Mutational analysis of a minibinder against a Rhizobium VapC toxin

The target is a VapC family toxin from a type II toxin-antitoxin system of Rhizobium, and the sequence used may be a single domain of it.

Target sequence: MKILLDTPVLLWVAADSVELDEPARRLILDDGNDLYFSAASIWEIGLRGASSFDGPPVDVRMLRRGLLDAGYREVPLRSEHAMAVGDFEDLPVDSFARLLLAQARYEGLLLMTAKPGLIAQKAGILPI

The binder is a helical minibinder of 67 residues.

Starting binder sequence: MSLEEELEELIREFRRFISSGRSDEFSPDVEEVAERLRELIEKGAKSKKEAFLILRAYFLLGWLEAQ

Backbone model:
């Protein structure tokens, strides 16, 4: 599978947080899966700080380098992603979450998320 | 101790520290932890499990530098 991690999940994976349950952990460690992170998540963490996600402080430059060295693939922000955000304006989630969903849909990725507002979409979602 | 075992042990100690906030029976020597993590990173990954552990090393270095 091709899996895009949303911002909180990305931090849980990097920290090996107890929030990351065993089914999700197995997907992350499965050699058959391709893991992705968004440049928008890097921006969100840099702008808001990891504490906004109940995480410890983190150097976002070190986090991004570590993700790339671990074989995760970066999804750049493209105009097509930004244009598609309007398709989700009615969702009860913030603008960053809508952008990640738009990226996942446009790029053909499954979005791994614990956010109830995204899980309700079902299609293209890996709920945790 | 293997590379995997050493990194897993460091991660375990740091998770206890982060979870407790301030009080811990054991507090790692910051300079020693940072040196070990940099050594692990420089060895590079030879497997997907080693790559995942290197991600942990980068995370811990980022946390230490934020202190």
């Amino acid at each position: 599978m091709k899996i895009l991690l949303d911002t909180p999940v990305l931090l849980w994976v990097a920290a090996d947080s107890v929030e990351l349950d065993e089914p999700a952990r197995r997907l992350i460690l499965d050699d058959g899966n391709d893991l992705y992170f968004s440049a928008a998540s890097i921006w969100e963490i840099g702008l808001r700080g990891a504490s906004s996600f109940d995480g410890p402080p983190v150097d976002v430059r070190m986090l991004r380098r570590g993700l790339l060295d671990a074989g995760y693939r970066e999804v750049p922000l493209r105009s097509e992603h930004a244009m598609a955000v309007g398709d989700f304006e009615d969702l009860p989630v913030d603008s960053f979450a809508r952008l990640l969903l738009a990226q996942a849909r446009y790029e053909g990725l499954l979005l791994m998320t614990a956010k109830p507002g995204l899980i309700a979409q079902k299609a293209g979602i890996l709920p945790i | 101790m293997s590379l995997e075992e050493e990194l897993e042990e460091l991660i375990r100690e740091f998770r206890r520290f982060i979870s407790s906030g301030r009080s811990d029976e054991f507090s790692p020597d910051v300079e020693e932890v940072a040196e070990r993590l940099r050594e692990l990173i420089e060895k590079g990954a030879k497997s997907k499990k080693e790559a995942f552990l290197i991600l942990r090393a980068y995370f811990l270095l980022g946390w230490l530098e934020a202190q």

The site on the target is formed mainly by helices and loops. It combines nonpolar residues, including V13, A14, L29, V58, L67 and A70, with the acidic D16, D30, D31, D59 and D69 and the basic R25 and R65.

All structures and effects on binding are computed, and none is measured. Each step makes one mutation in the incumbent, the best design up to that point. The first incumbent is the starting binder, which cannot be placed on the target with confidence.

Step 1. Relative to the incumbent, F52Y makes the binder a roughly equivalent predicted binder of the target. Position 52 lies in the binder's third helix. The modelled tyrosine rests against target V13, I28 and L29, and the added hydroxyl allows hydrogen bonds to target D16 and R25. The phenylalanine has no reliable pose for comparison, and these plausible contacts bring no clear gain. F52 stays.

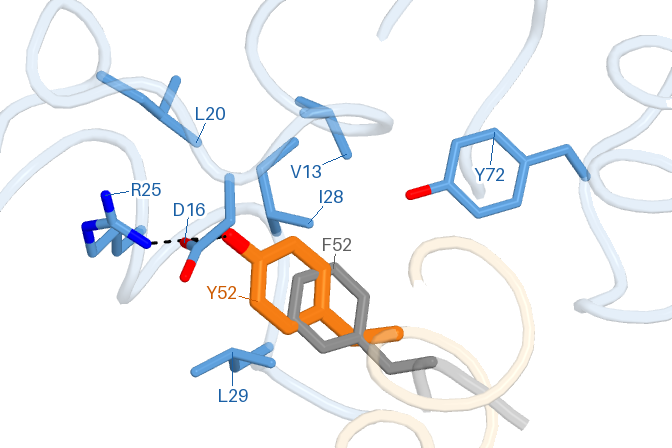
F52Y, with the old side chain in gray, the new one in orange, and target residues including V13, D16, R25, I28 and L29 in blue. Here and below, any dashes link polar atoms that lie close in one sampled model; a bond that most other predictions lack is treated as absent in the text.

Step 2. Versus the incumbent, Y58H is predicted to bind about equally well. The mutation puts a smaller, more polar ring in the third helix. Neither version is docked reliably, so the tie says little about what this position prefers. Y58 is retained.

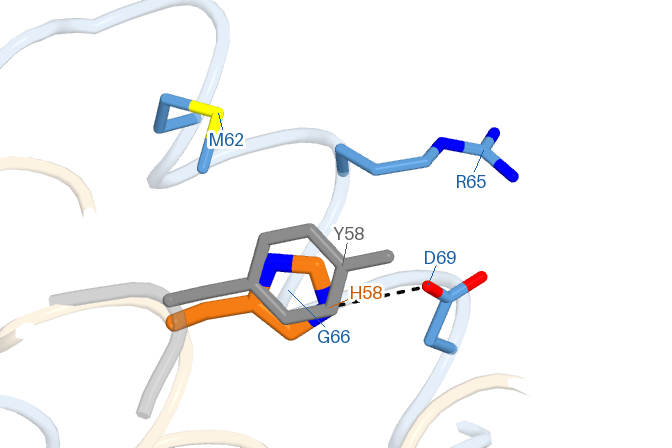
Y58H, shown with target M62, R65, G66 and D69.

Step 3. The R15N variant is set against the incumbent, and its computed binding is essentially indistinguishable. A long, positive side chain in the binder's first helix becomes a short, neutral amide, which makes no consistent contact with the target. The mutation is not adopted.

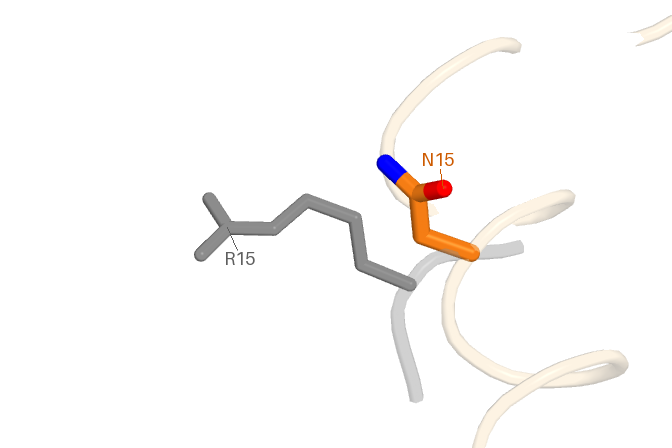
R15N, with the old binder laid onto the new pose and no target residue near enough to be drawn.

Step 4. With A51F, predicted binding is largely unaffected. A methyl group in the third helix becomes a bulky aromatic ring, but the placement of the binder is uncertain both before and after. A tie between two such designs does not show that the ring fits an interface. A51 stays.

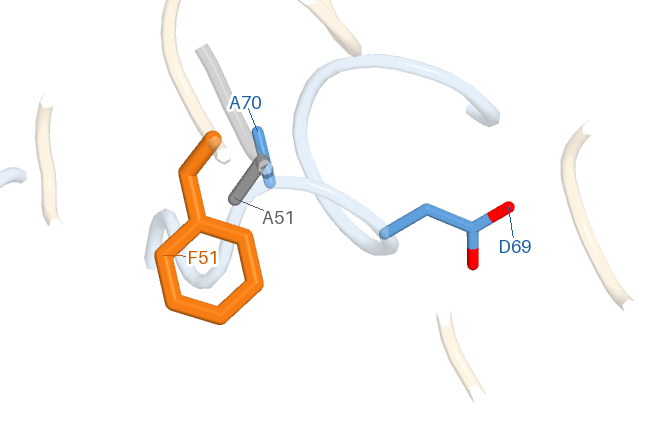
A51F, shown with target D69 and A70.

Step 5. E65K is expected to leave the binder holding the target more tightly. The mutation reverses a charge near the end of the third helix. The lysine has no persistent target contact in this model, so direct contacts do not explain the gain, although trading a negative charge for a positive one may suit a site rich in aspartates. The variant becomes the incumbent and has a pose defined well enough for contacts to be compared.

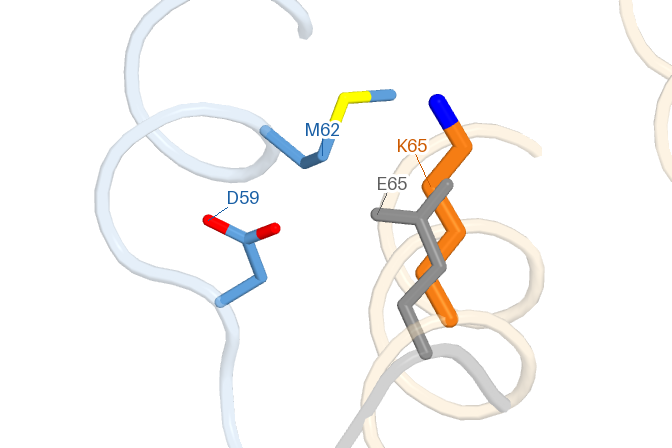
E65K, shown with target D59 and M62.

Step 6. Relative to the incumbent, K48Y makes the binder a poorer predicted binder of the target. K48, early in the third helix, lies along target L29, D30, D31 and L35. It hydrogen bonds to the backbone of target D31 and N33, and its own backbone bonds to D31. With tyrosine the pose becomes uncertain. A rigid ring probably cannot reproduce the way a flexible, amine-tipped chain fits this acidic loop. K48 is kept.

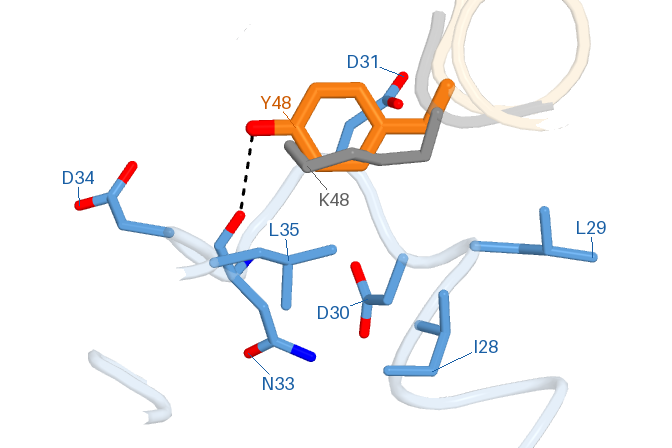
K48Y, shown with target I28, L29, D30, D31, N33, D34 and L35.

Step 7. Versus the incumbent, F52K binds about equally well in the prediction. The phenylalanine touches target V13, D16 and L29, whereas the lysine keeps only L29 and brings its positive charge close to target R25. Binder K48 trades packing against target D30 for a hydrogen bond to that residue's backbone, and binder R56 loses touch with target A15. The tie suggests that the ring is dispensable, but there is no gain and F52 remains.

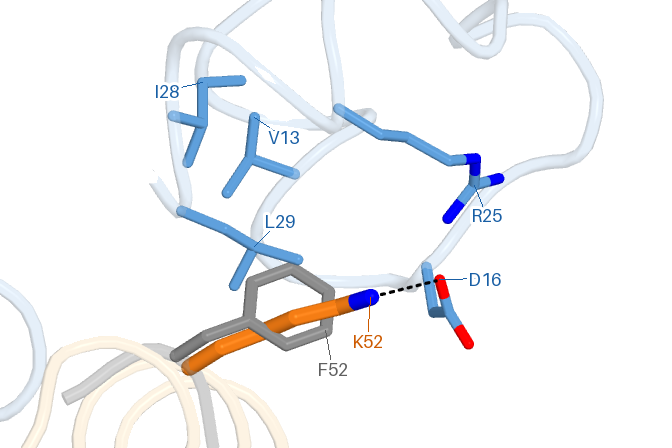
F52K, shown with target V13, D16, R25, I28 and L29.

Step 8. The K49M variant is set against the incumbent, and its computed binding is superior. The lysine at this third-helix position only grazes target L29, while the methionine settles against it. A flexible, uncharged side chain is a natural partner for leucine, and the gain plausibly comes from covering that nonpolar surface without bringing a charge along. M49 joins K65 in the incumbent.

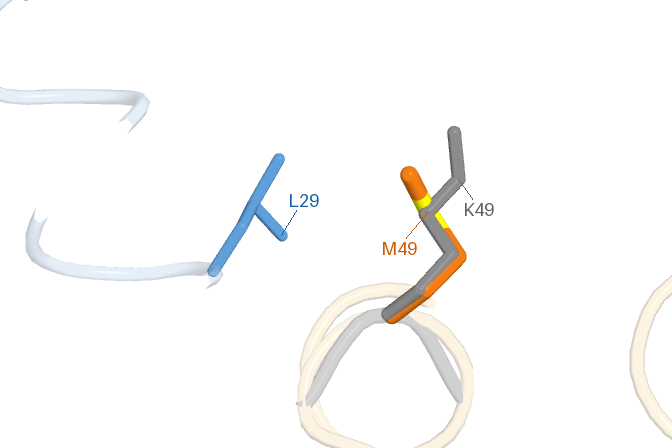
K49M, shown with target L29.

Step 9. With A51P, predicted binding suffers severely. The alanine sits against target A70, and the proline variant has no dependable pose. Proline lacks the backbone amide hydrogen that a helix needs and constrains the chain, so it probably distorts the third helix where it comes close to the target. The mutation is discarded.

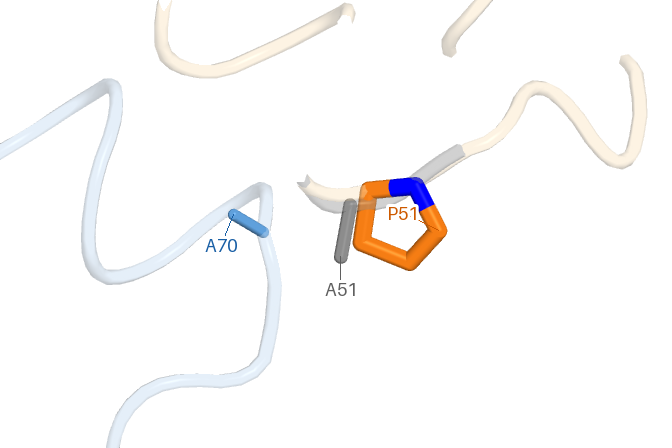
A51P, shown with target A70.

Step 10. F52Q is expected to leave the binder holding the target about as tightly. In this incumbent the phenylalanine touches target V13, D16, R25 and L29. The glutamine instead meets target I28, L29 and Y72, and hydrogen bonds to Y72. Binder K48 loses its hydrogen bonds with target D31 and gains one to the backbone of target D30. The exchanges appear to balance, and F52 stays.

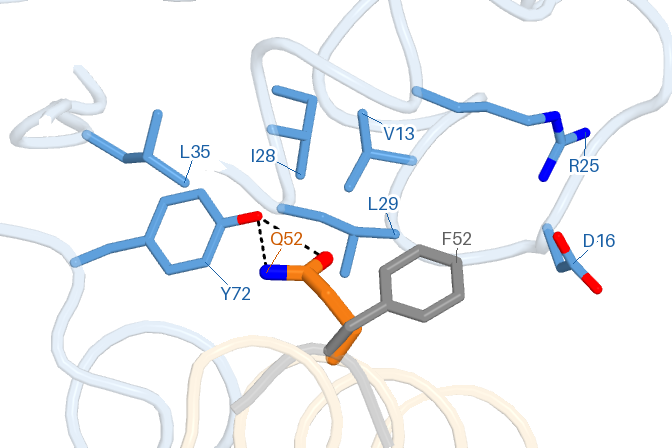
F52Q, shown with target V13, D16, R25, I28, L29, L35 and Y72.

Step 11. Relative to the incumbent, L55G makes the binder a far poorer predicted binder of the target. L55, in the middle of the third helix, fits among target A14, G66, L67 and Y72. With glycine the binder can no longer be placed reliably. Removing the side chain empties a largely nonpolar patch, and glycine also favors helices poorly, so both effects may contribute. L55 is retained.

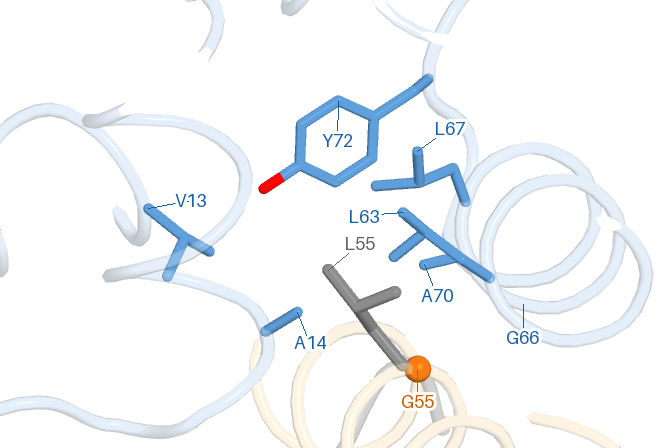
L55G, shown with target V13, A14, L63, G66, L67, A70 and Y72.

Step 12. Versus the incumbent, F52R is predicted to bind worse. The arginine gives up the ring's contacts with target V13, D16 and R25, lies against target I28 and L29, and hydrogen bonds to the I28 backbone. Binder I41 loses contact with target D69, and binder K48 shifts its hydrogen bonding from target D31 to D30. Charge alone is an unlikely cause, since lysine is tolerated here, and glutamine produces the same K48 shift without penalty. The bulky guanidinium group may fit less well, but the contacts do not settle the matter. F52 is kept.

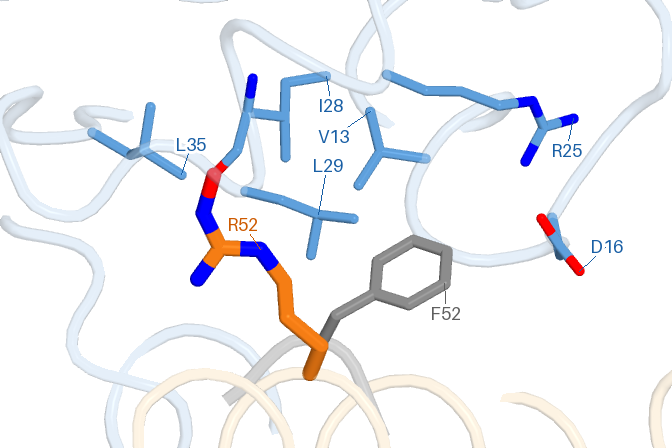
F52R, shown with target V13, D16, R25, I28, L29 and L35.

Step 13. The A66L variant is set against the incumbent, and its computed binding is superior. At the far end of the third helix, alanine only just reaches target P57, whereas leucine spreads across target P57, V58 and D59. Elsewhere, binder I41 leaves target D69, and binder K48 loses its packing with target D30 and its backbone's bond to target D31 while gaining a bond to the D30 backbone. The added nonpolar coverage of the loop apparently outweighs these losses. L66 is carried forward with M49 and K65.

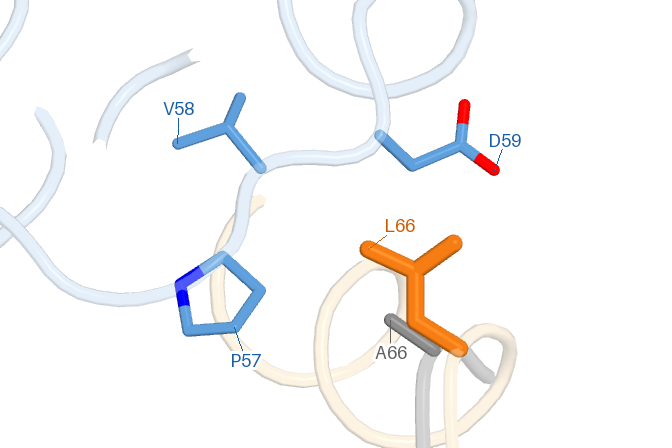
A66L, shown with target P57, V58 and D59.

Step 14. With A51I, predicted binding suffers greatly. The alanine's contact with target A70 gives way to an uncertain pose. Together with the proline result, this suggests a tight spot that needs a small, helix-friendly residue and has no room for a branched one. The earlier tie with phenylalanine does not conflict, because that incumbent had no reliable pose to lose. A51 stays.

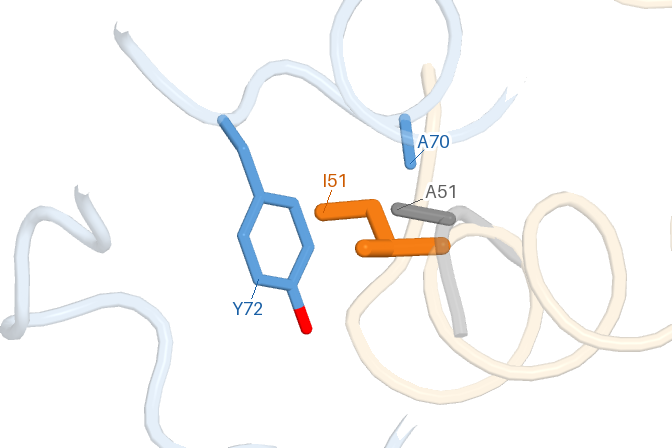
A51I, shown with target A70 and Y72.

Step 15. R15I is expected to leave the binder holding the target more tightly. The first-helix arginine only brushes target A15 and D16, and the isoleucine has no lasting target contact. Binder K48 now packs against target D30 and L35 and recovers its backbone's bond to target D31, while losing its bond to the D30 backbone. The benefit therefore seems indirect, perhaps through the binder's own packing. Asparagine also removed the arginine and gave no gain, though in a poorly docked design. I15 enters the incumbent.

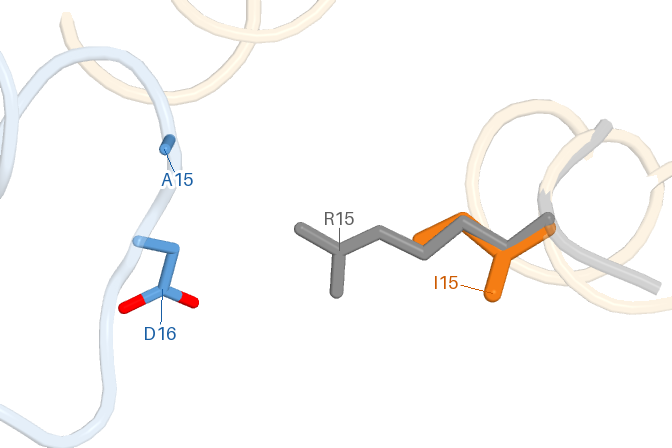
R15I, shown with target A15 and D16.

Step 16. Relative to the incumbent, F59Y makes the binder a roughly equivalent predicted binder of the target. F59, in the third helix, spans target A14 and A15 on one side and target P56 and V58 on the other. Tyrosine keeps the alanines but loses the loop residues, and its hydroxyl forms no hydrogen bond to the target. An aromatic ring against the alanines may be sufficient. F59 is retained.

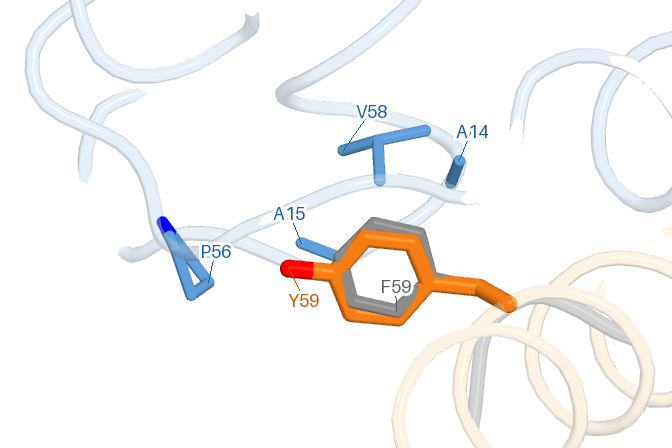
F59Y, shown with target A14, A15, P56 and V58.

Step 17. Versus the incumbent, K48N is predicted to bind worse. The asparagine hydrogen bonds to the backbone of target I28, D30 and N33, still touches target L29 and D30, and keeps the bond from its own backbone to target D31. It loses the lysine's packing against target D31 and L35 and the bond to the D31 backbone. New contacts of binder I41, I54 and L61 with target D69, A70 and M62, respectively, do not compensate. Since tyrosine also loses here, the acidic loop seems to favor lysine's reach and positive charge. K48 stays.

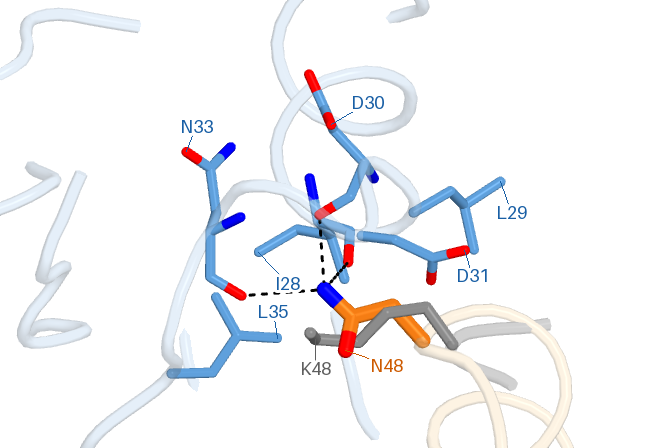
K48N, shown with target I28, L29, D30, D31, N33 and L35.

Step 18. The R56K variant is set against the incumbent, and its computed binding is essentially indistinguishable. At this third-helix position, both side chains lie against target D16 and form a salt bridge with it. Binder K48 exchanges packing against target D30 for a bond to its backbone, and binder F52 gains contact with target I28. The preserved charge pair probably accounts for the tie. R56 is kept.

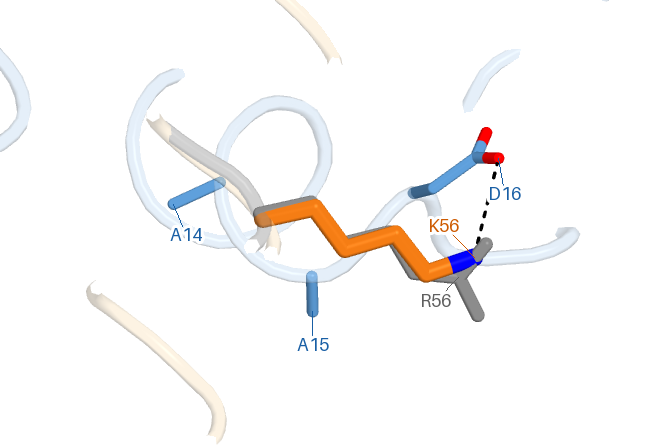
R56K, shown with target A14, A15 and D16.

The best design overall is the incumbent from step 15, carrying R15I, K49M, E65K and A66L. It has a confidently modelled interface and is predicted to bind far better than the starting binder.

Final binder sequence: MSLEEELEELIREFIRFISSGRSDEFSPDVEEVAERLRELIEKGAKSKMEAFLILRAYFLLGWLKLQ

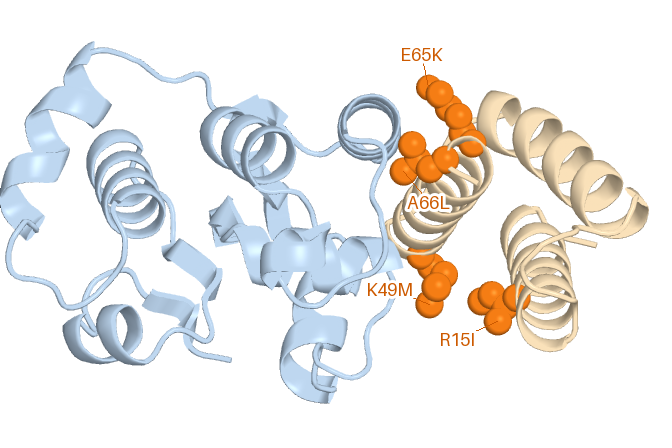
The final complex, with the target in pale blue, the binder in pale orange and the side chains that differ from the start as orange spheres.

The predictions favor a binder that lays one helix across the site, with nonpolar side chains along its length and positive ones facing the target's aspartates. Binder L55 fills the patch formed by target A14, G66, L67 and Y72, and A51 keeps the approach to target A70 small. Methionine at binder position 49 covers target L29, and leucine at 66 covers target P57 to D59. Either phenylalanine or tyrosine serves at 59, against target A14 and A15. Binder Y58 lies along target M62, R65 and G66 and hydrogen bonds to D69, although it was not varied in a well-docked design.

Among the charged positions, the predictions favor lysine at binder position 48 for the loop around target D30 and D31, and arginine or lysine at 56 for target D16. Lysine is preferred to glutamate at 65 and forms a salt bridge with target D59 in the final model. Position 52 is permissive, accepting phenylalanine, lysine or glutamine beside target L29, and isoleucine at 15 helps without steady contact. The substitutions to avoid are proline or isoleucine at 51 and glycine at 55, which carry the largest predicted losses, followed by tyrosine or asparagine at 48 and arginine at 52.